# Side-chain edits in a minibinder against a VOC family protein

The target is a VOC family protein, or possibly one domain of it: MTRAHINHVSIGAEDLQDSVQFYTEIFGAEPIDTPNFGFPVQWLRIGGLQLHVFQRPGLAPTYHHLALAVDDFEAVFRATRARGIHDSATMGAHLNELPSGQVQLYIRDPGGNLVEVNWPDSRDLSDELRQEMVRLEDRHPQNESNRSAELYLGERKSSTRPA

The starting design is an 85-residue minibinder: DPLVAAALALAEKLARESPRVRRLVRELGPPEITVSKTKGSGDQVWITVLIEFPDGSRIPIVALVPDDPRDLDGLRAWLQKMLRR

This is the structural model for those sequences.
């Protein structure tokens, strides 16, 4: 039986410098040595994985996206709000709470790609964000199995959870 | 590295002239500025300018430029644009 892990994600860019600046500034990405592909390409390190950015003509996918877990959700929320890049249309709301209390923010990067930003526990967030977020449970009935779903495999981060 | 040295001198000059950085200096104290270089695609390199304040807050500016310390026009323009934000 073959076992696989996600190695990297590749995205398009309209302007490579704009996209690299964005991921560096908002998400702490770092440019790394990149092969010469004959056109503008840059590999980035984000945490322990790679994001590959390709400057090619074309439209960003409407629905397809990557998700980034971050260590300061409030800072990312404020920076992306100030840029006016929140996407409320594609998923129905830009800021969502899942039944388990985990949080999703949807934004568009400079190339037009959909990006999801995750946080493990809405209770850690300010009243402003909690008032703005749309609760999935308020829109659709959730059974016990649905409430057990987790975005974070192997653990759920919570400031109040003890053993 | 001659490009890193030239980029650092340019970044220090433009940061001192930036109203955005001046406000942050008043609030947080003077920053440390560092520059690093990473190979890009083809004959270009990425210059990362990191302006880090005493409280740990950062302004990273990343520019794709020729690997030539005498050709700083693109870096200057990008730094000026980013430091105006």
């Amino acid at each position: 039986m073959t076992r696989a892990h996600i190695n990297h994600v590749s995205i398009g860019a309209e302007d490579l410098q704009d996209s690299v600046q964005f991921y560096t500034e908002i998400f702490g990405a770092e440019p790394i040595d990149t092969p010469n592909f004959g056109f503008p390409v840059q590999w980035l390190r984000i945490g322990g994985l790679q994001l590959h950015v390709f400057q090619r003509p074309g439209l960003a996918p409407t629905y397809h996206h990557l998700a980034l877990a971050v260590d300061d959700f409030e800072a990312v929320f404020r920076a992306t709000r100030a840029r006016g890049i929140h996407d409320s249309a594609t998923m129905g709301a830009h800021l969502n709470e899942l039944p388990s209390g985990q949080v999703q923010l949807y934004i568009r990067d400079p190339g037009g790609n959909l990006v999801e930003v995750n946080w493990p526990d809405s209770r850690d967030l300010s009243d402003e964000l909690r008032q703005e977020m749309v609760r999935l449970e308020d829109r659709h009935p959730q059974n016990e199995s649905n409430r057990s779903a987790e975005l974070y495999l192997g653990e759920r981060k919570s400031s109040t959870r003890p053993a | 590295d001659p490009l890193v040295a030239a980029a650092l001198a340019l970044a220090e000059k433009l940061a001192r002239e930036s109203p955005r950085v001046r406000r942050l200096v008043r609030e947080l104290g003077p920053p440390e500025i560092t520059v690093s270089k990473t190979k890009g695609s083809g004959d270009q390199v990425w210059i990362t300018v990191l302006i880090e304040f005493p409280d740990g807050s950062r302004i990273p500016i990343v520019a794709l430029v020729p690997d030539d310390p005498r050709d700083l026009d693109g870096l200057r323009a990008w730094l000026q644009k980013m430091l105006r934000r």

The site combines a target helix bearing Q17, V20, Q21, T24 and E25 with the loop around P31 and I32 and the strand residue Q42. The binder presents three strands and its third helix to this surface. All structures and effects on binding described here are computed, and none has been measured. Each variant is made from, and compared with, the best design so far.

## G42->D/M82->Q

Binder G42, in a loop, grazes target N36, and M82, on the third helix, rests against target Q21. Together the edits are predicted to improve binding, and both are carried forward. D42 still only grazes N36, and Q82 still lies against Q21, so the contacts neither explain the gain nor show which edit supplies it.

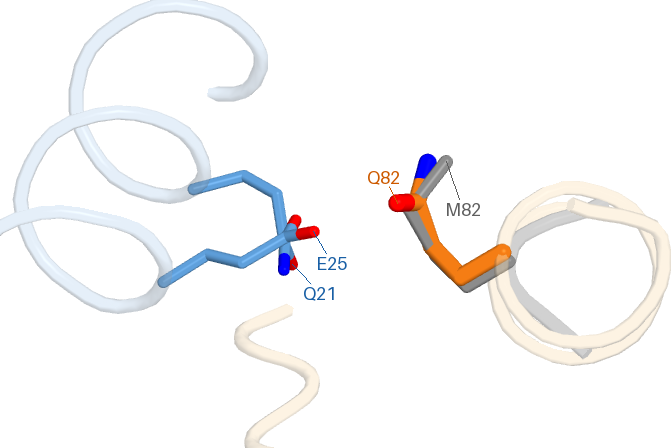
M82->Q near target Q21 and E25, with the old side chain gray, the new one orange and target residues blue. Each close-up shows one of several predicted models, with close polar atoms joined by dashes; the description keeps to bonds found in a majority of the models.

## P60->N

Binder P60, on the third strand, lies against target T24 and E25 and hydrogen-bonds to Q21 through its backbone. Asparagine here is computed to be strongly unfavorable, leaving no reliable model of the complex. The proline ring probably provides both a compact nonpolar contact and a constraint that orients the backbone.

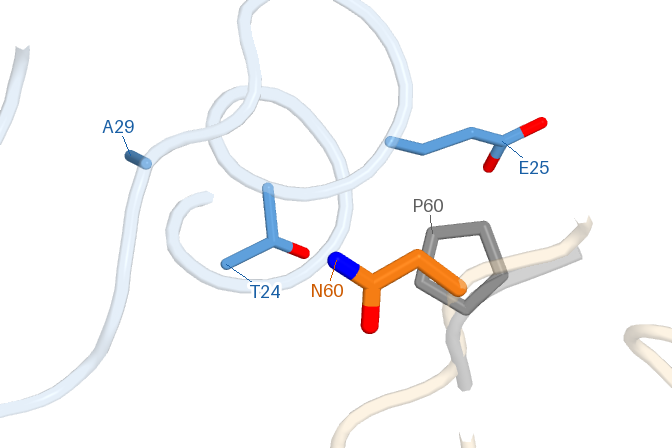
P60->N with target T24, E25 and A29.

## W78->Y

Binder W78, on the third helix, covers target Q17, D18 and Q21 and hydrogen-bonds to Q21. The edit is predicted to impair binding severely, and the binder's placement becomes uncertain. Tyrosine is also aromatic, but its smaller ring and differently placed donor probably cannot reproduce the fit of the indole.

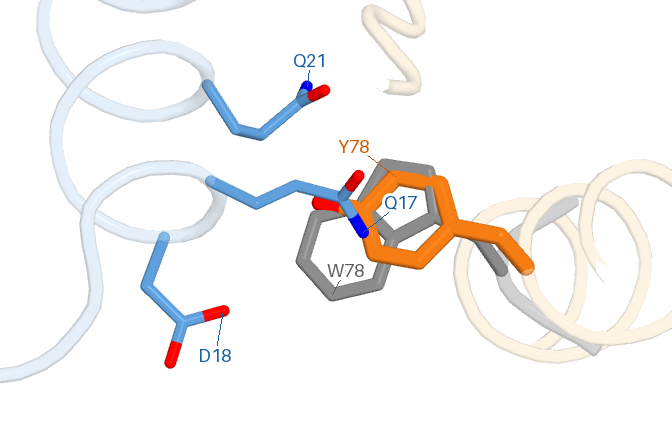
W78->Y beside target Q17, D18 and Q21.

## T38->Y/A63->S

Binder T38, on the first strand, sits against target P31 and I32, while A63, on the third, only brushes Q17. This pair is expected to hurt considerably. No dependable pose emerges. Tyrosine may crowd the target loop, although serine could equally be responsible.

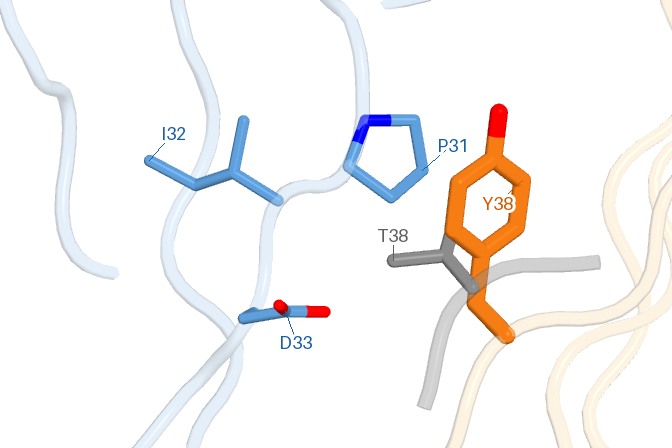
T38->Y with target P31, I32 and D33.

## A63->E

Here binder A63, with its marginal contact to target Q17, changes alone. Glutamate is computed to be highly unfavorable and yields no trustworthy complex. The small contact lost hardly explains this; a long, charged side chain may instead disturb the binder's own packing.

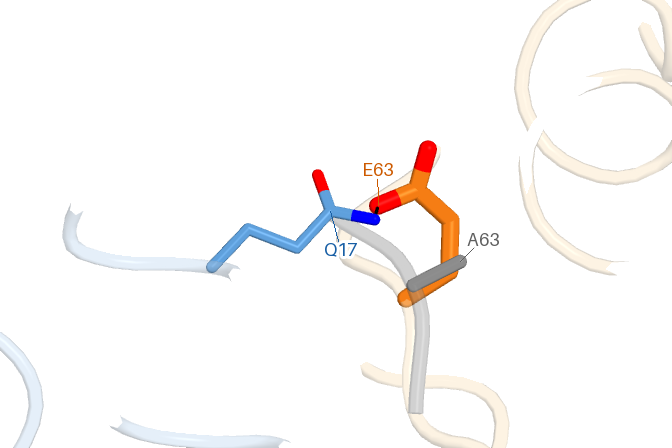
A63->E near target Q17.

## K39->D/A63->S

Binder K39, on the first strand, lightly touches target I32, D33, T34 and Q42, and A63 skims Q17. The variant is predicted to impair binding, again without a reliable pose. Because the edits come together, the loss cannot be assigned to the charge reversal.

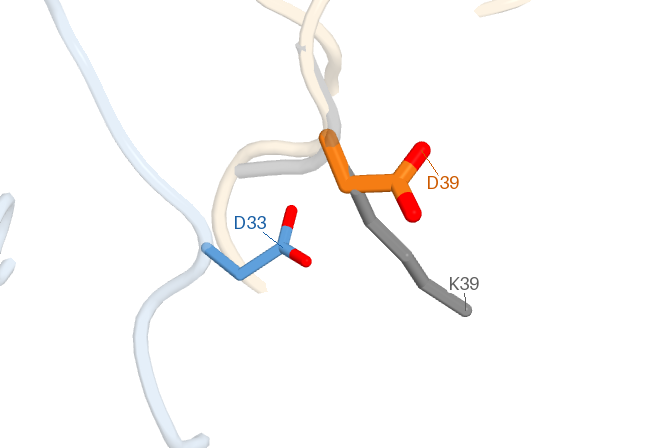
K39->D beside target D33.

## L50->T/Q82->R

Binder L50, on the second strand, has no consistent target contact, whereas Q82 lies against target Q21. Changing both is expected to hurt badly, and the binding mode is left unresolved. Threonine might weaken the binder's fold, or arginine might suit the helix contact poorly.

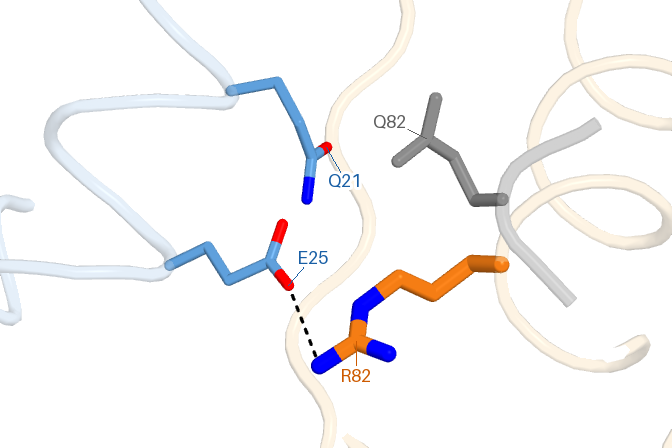
Q82->R with target Q21 and E25.

## K39->R

Binder K39 makes only glancing contacts with target I32, D33, T34 and Q42. Arginine is predicted to improve binding substantially, and this variant becomes the best design so far.

The backbone of R39 now hydrogen-bonds to target D33 and pairs with the backbone of T34. Nearby, binder S41 gains hydrogen bonds to the backbones of target F37, F39 and V41, although binder W46 loses contact with P31. The gain probably comes from the first strand settling against the target loop, since the new bonds at position 39 use the main chain rather than the positive charge.

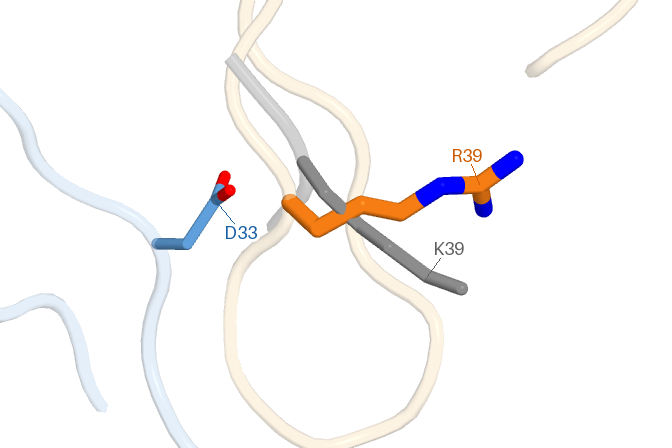
K39->R beside target D33.

## T38->Y/A63->S with R39 present

Binder T38 now contacts target D33 as well as P31 and I32, and A63 still brushes Q17. In this background the pair is computed to be strongly unfavorable. Y38 keeps P31 and I32 but loses D33, and S63 hydrogen-bonds to Q17. Binder V62 gains contact with target P31, while binder L64 no longer rests against Q17. These shifts suggest a displaced interface for which the new hydrogen bond does not compensate.

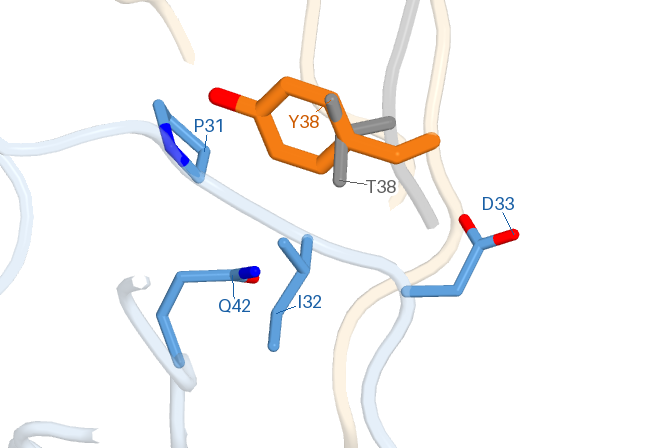
T38->Y with target P31, I32, D33 and Q42.

## A63->S/Q82->F

Binder A63 grazes target Q17, and Q82 leans on target Q21. A large impairment of binding is predicted for this pair. S63 again bonds to Q17, F82 maintains the Q21 contact, and binder W46 regains target P31. However, binder R39 loses its backbone pairing with target T34, and binder S41 its bonds to target F37 and F39. Edits facing the target helix thus appear able to loosen the hold on the loop.

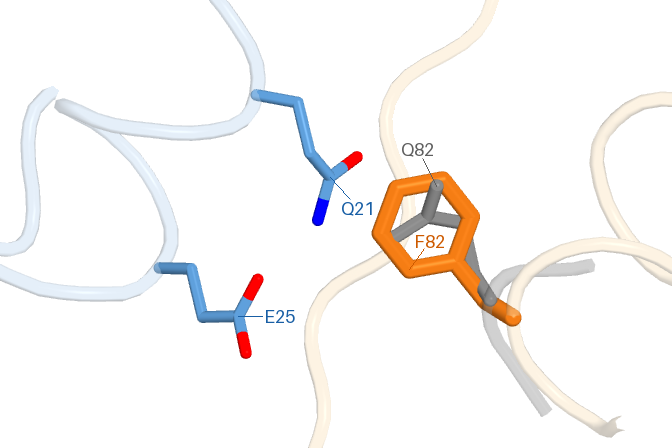
Q82->F near target Q21 and E25.

## R39->D/R85->K

Binder R39 bonds through its backbone to target D33 and T34. The terminal R85 forms a salt bridge with target E25 but lies near the like-charged R83. The combination is expected to help, and both edits are kept.

D39 preserves the backbone bonds despite bringing its negative charge near D33, and K85 retains the salt bridge and the proximity to R83. Binder D42 gains contact with target P40, and binder V62 with Q21 and P31. A closer overall fit may explain the gain, though neither edit can be credited alone. Position 39 apparently accommodates either charge when its backbone stays engaged.

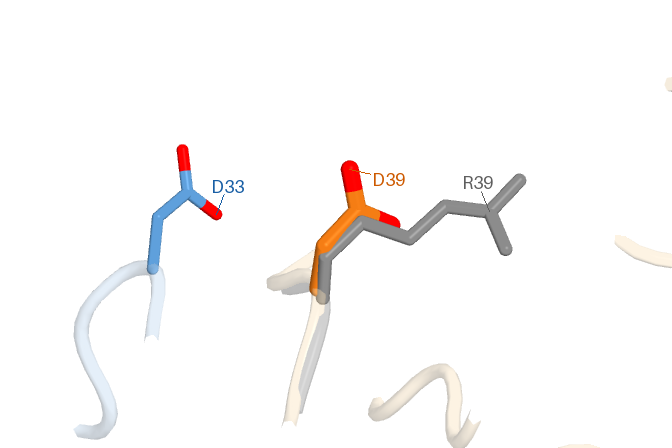
R39->D beside target D33.

## T38->R/Q82->L

Binder T38 nestles against target P31 and I32, and Q82 against Q21. These edits are computed to be very unfavorable, with no credible pose. A long, charged arginine may fit poorly against the nonpolar proline and isoleucine, but the effect of leucine cannot be separated.

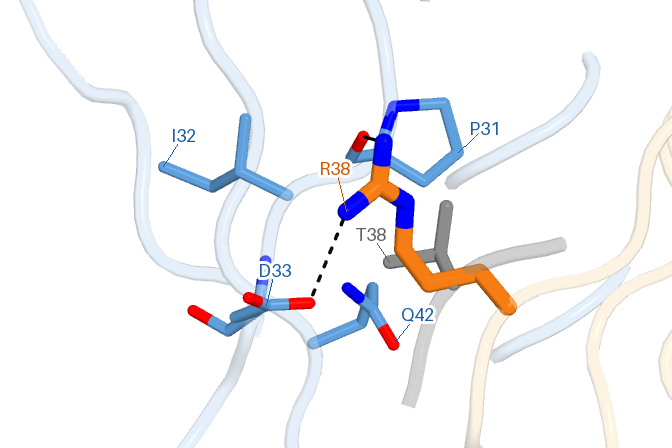
T38->R with target P31, I32, D33 and Q42.

## T38->I/G40->L

Binder T38 contacts target P31 and I32, while G40, on the same strand, lightly touches target T34, V41 and Q42. The variant is predicted to impair binding greatly and cannot be placed reliably. Isoleucine retains threonine's branching, but both edits add bulk where the strand may need to approach the target closely.

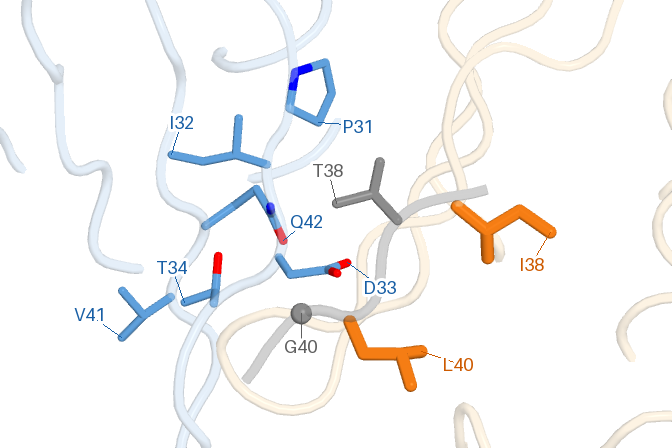
T38->I/G40->L laid onto the earlier design's pose, with target P31, I32, D33, T34, V41 and Q42.

## W78->Q/K85->Q

Binder W78 covers target Q17 and Q21, and K85 pairs with E25 near target R83. The two glutamines are expected to hurt substantially, and no convincing complex results. Losing both the broad ring and the salt bridge probably outweighs any relief from repulsion by R83.

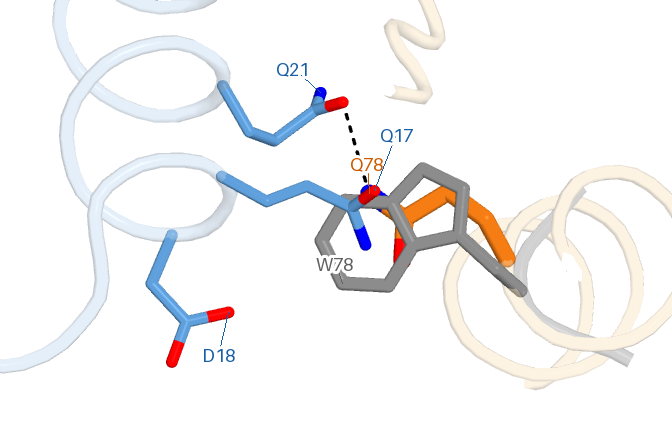
W78->Q near target Q17, D18 and Q21.

## I61->R/W78->Y

Binder I61, on the third strand, just reaches target Q21, while W78 lies across Q17 and Q21. The computed effect is strongly unfavorable. R61 comes to rest against target E25, but Y78 loses Q17 and only skims Q21. That reduced coverage agrees with the earlier result for tyrosine alone, although arginine may contribute.

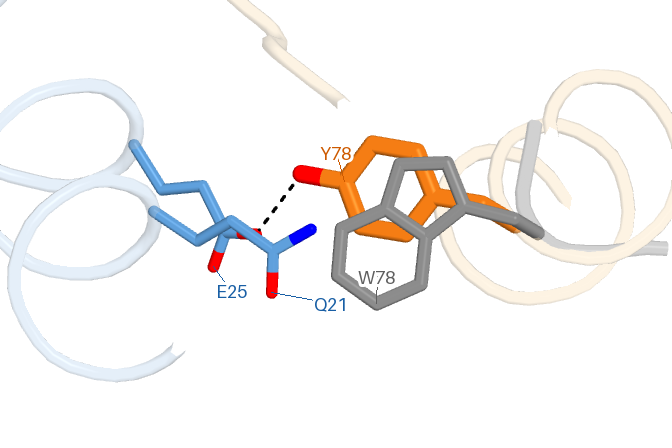
W78->Y with the old binder laid onto the new pose, showing target Q21 and E25.

## V62->Q/W78->T

Binder V62, on the third strand, contacts target V20, Q21, T24 and P31 and bonds to Q21 through its backbone; W78 covers Q17 and Q21. Replacing both is predicted to impair binding severely, leaving the pose undetermined. Glutamine probably suits the largely nonpolar patch poorly, and threonine offers little of tryptophan's surface.

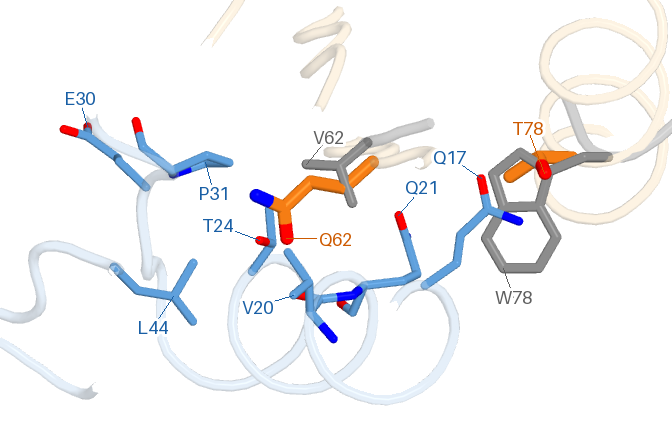
V62->Q/W78->T laid onto the earlier design's pose, with target Q17, V20, Q21, T24 and P31 among the residues drawn.

## D39->R/W78->L

Binder D39 holds target D33 and T34 through backbone bonds, and W78 rests on Q17 and Q21. This variant is expected to hurt greatly and gives no reliable pose. Since arginine was well accommodated earlier, the loss of tryptophan is the likelier cause.

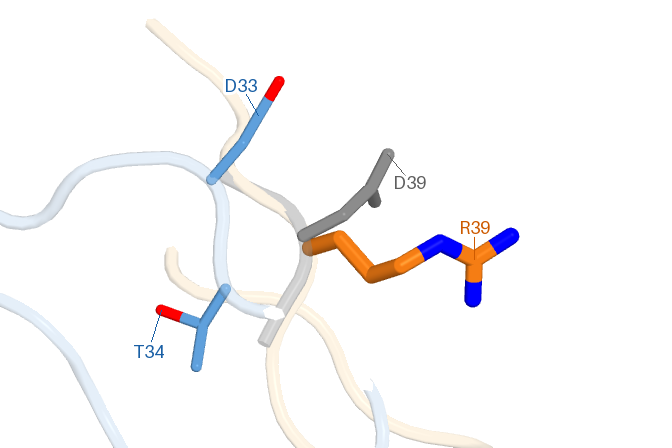
D39->R with target D33 and T34.

## What the predictions favor

The best design overall carries K39->D, G42->D, M82->Q and R85->K: DPLVAAALALAEKLARESPRVRRLVRELGPPEITVSKTDGSDDQVWITVLIEFPDGSRIPIVALVPDDPRDLDGLRAWLQKQLRK

Its interface is modelled with confidence, and it is predicted to bind much better than the starting design.

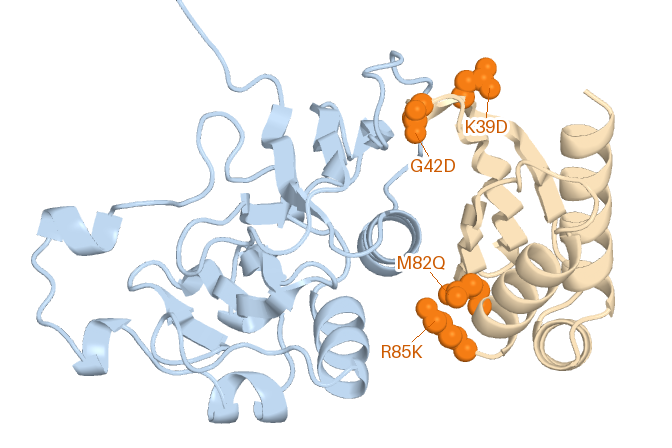
The whole final complex, with the target pale blue, the binder pale orange and side chains that differ from the start as orange spheres.

Along the target helix, the predictions favor a broad tryptophan at binder position 78 over Q17 and Q21, proline at 60 against T24, and a compact nonpolar valine at 62 between V20, T24 and P31. The backbones of binder residues 60, 62 and 64 bond to those two target glutamines. Binder W46, never varied, covers target L16, Q17 and V20 and bonds to Q42. At the edge, binder Q82 meets target Q21, and a positive residue at 85 pairs with E25.

Along the target loop, the predictions favor a close approach by the binder's backbone. Binder position 39 bonds to target D33 and T34 with either arginine or aspartate, binder S41 bonds to the backbones of target F37, F39 and V41, and binder D42 lies against target G38, F39 and P40.

The changes to avoid are smaller residues at binder position 78, asparagine at 60 and glutamate at 63. Added bulk at 38 or 40, glutamine at 62 and serine at 63 also accompany predicted losses, although each was tested only alongside another edit.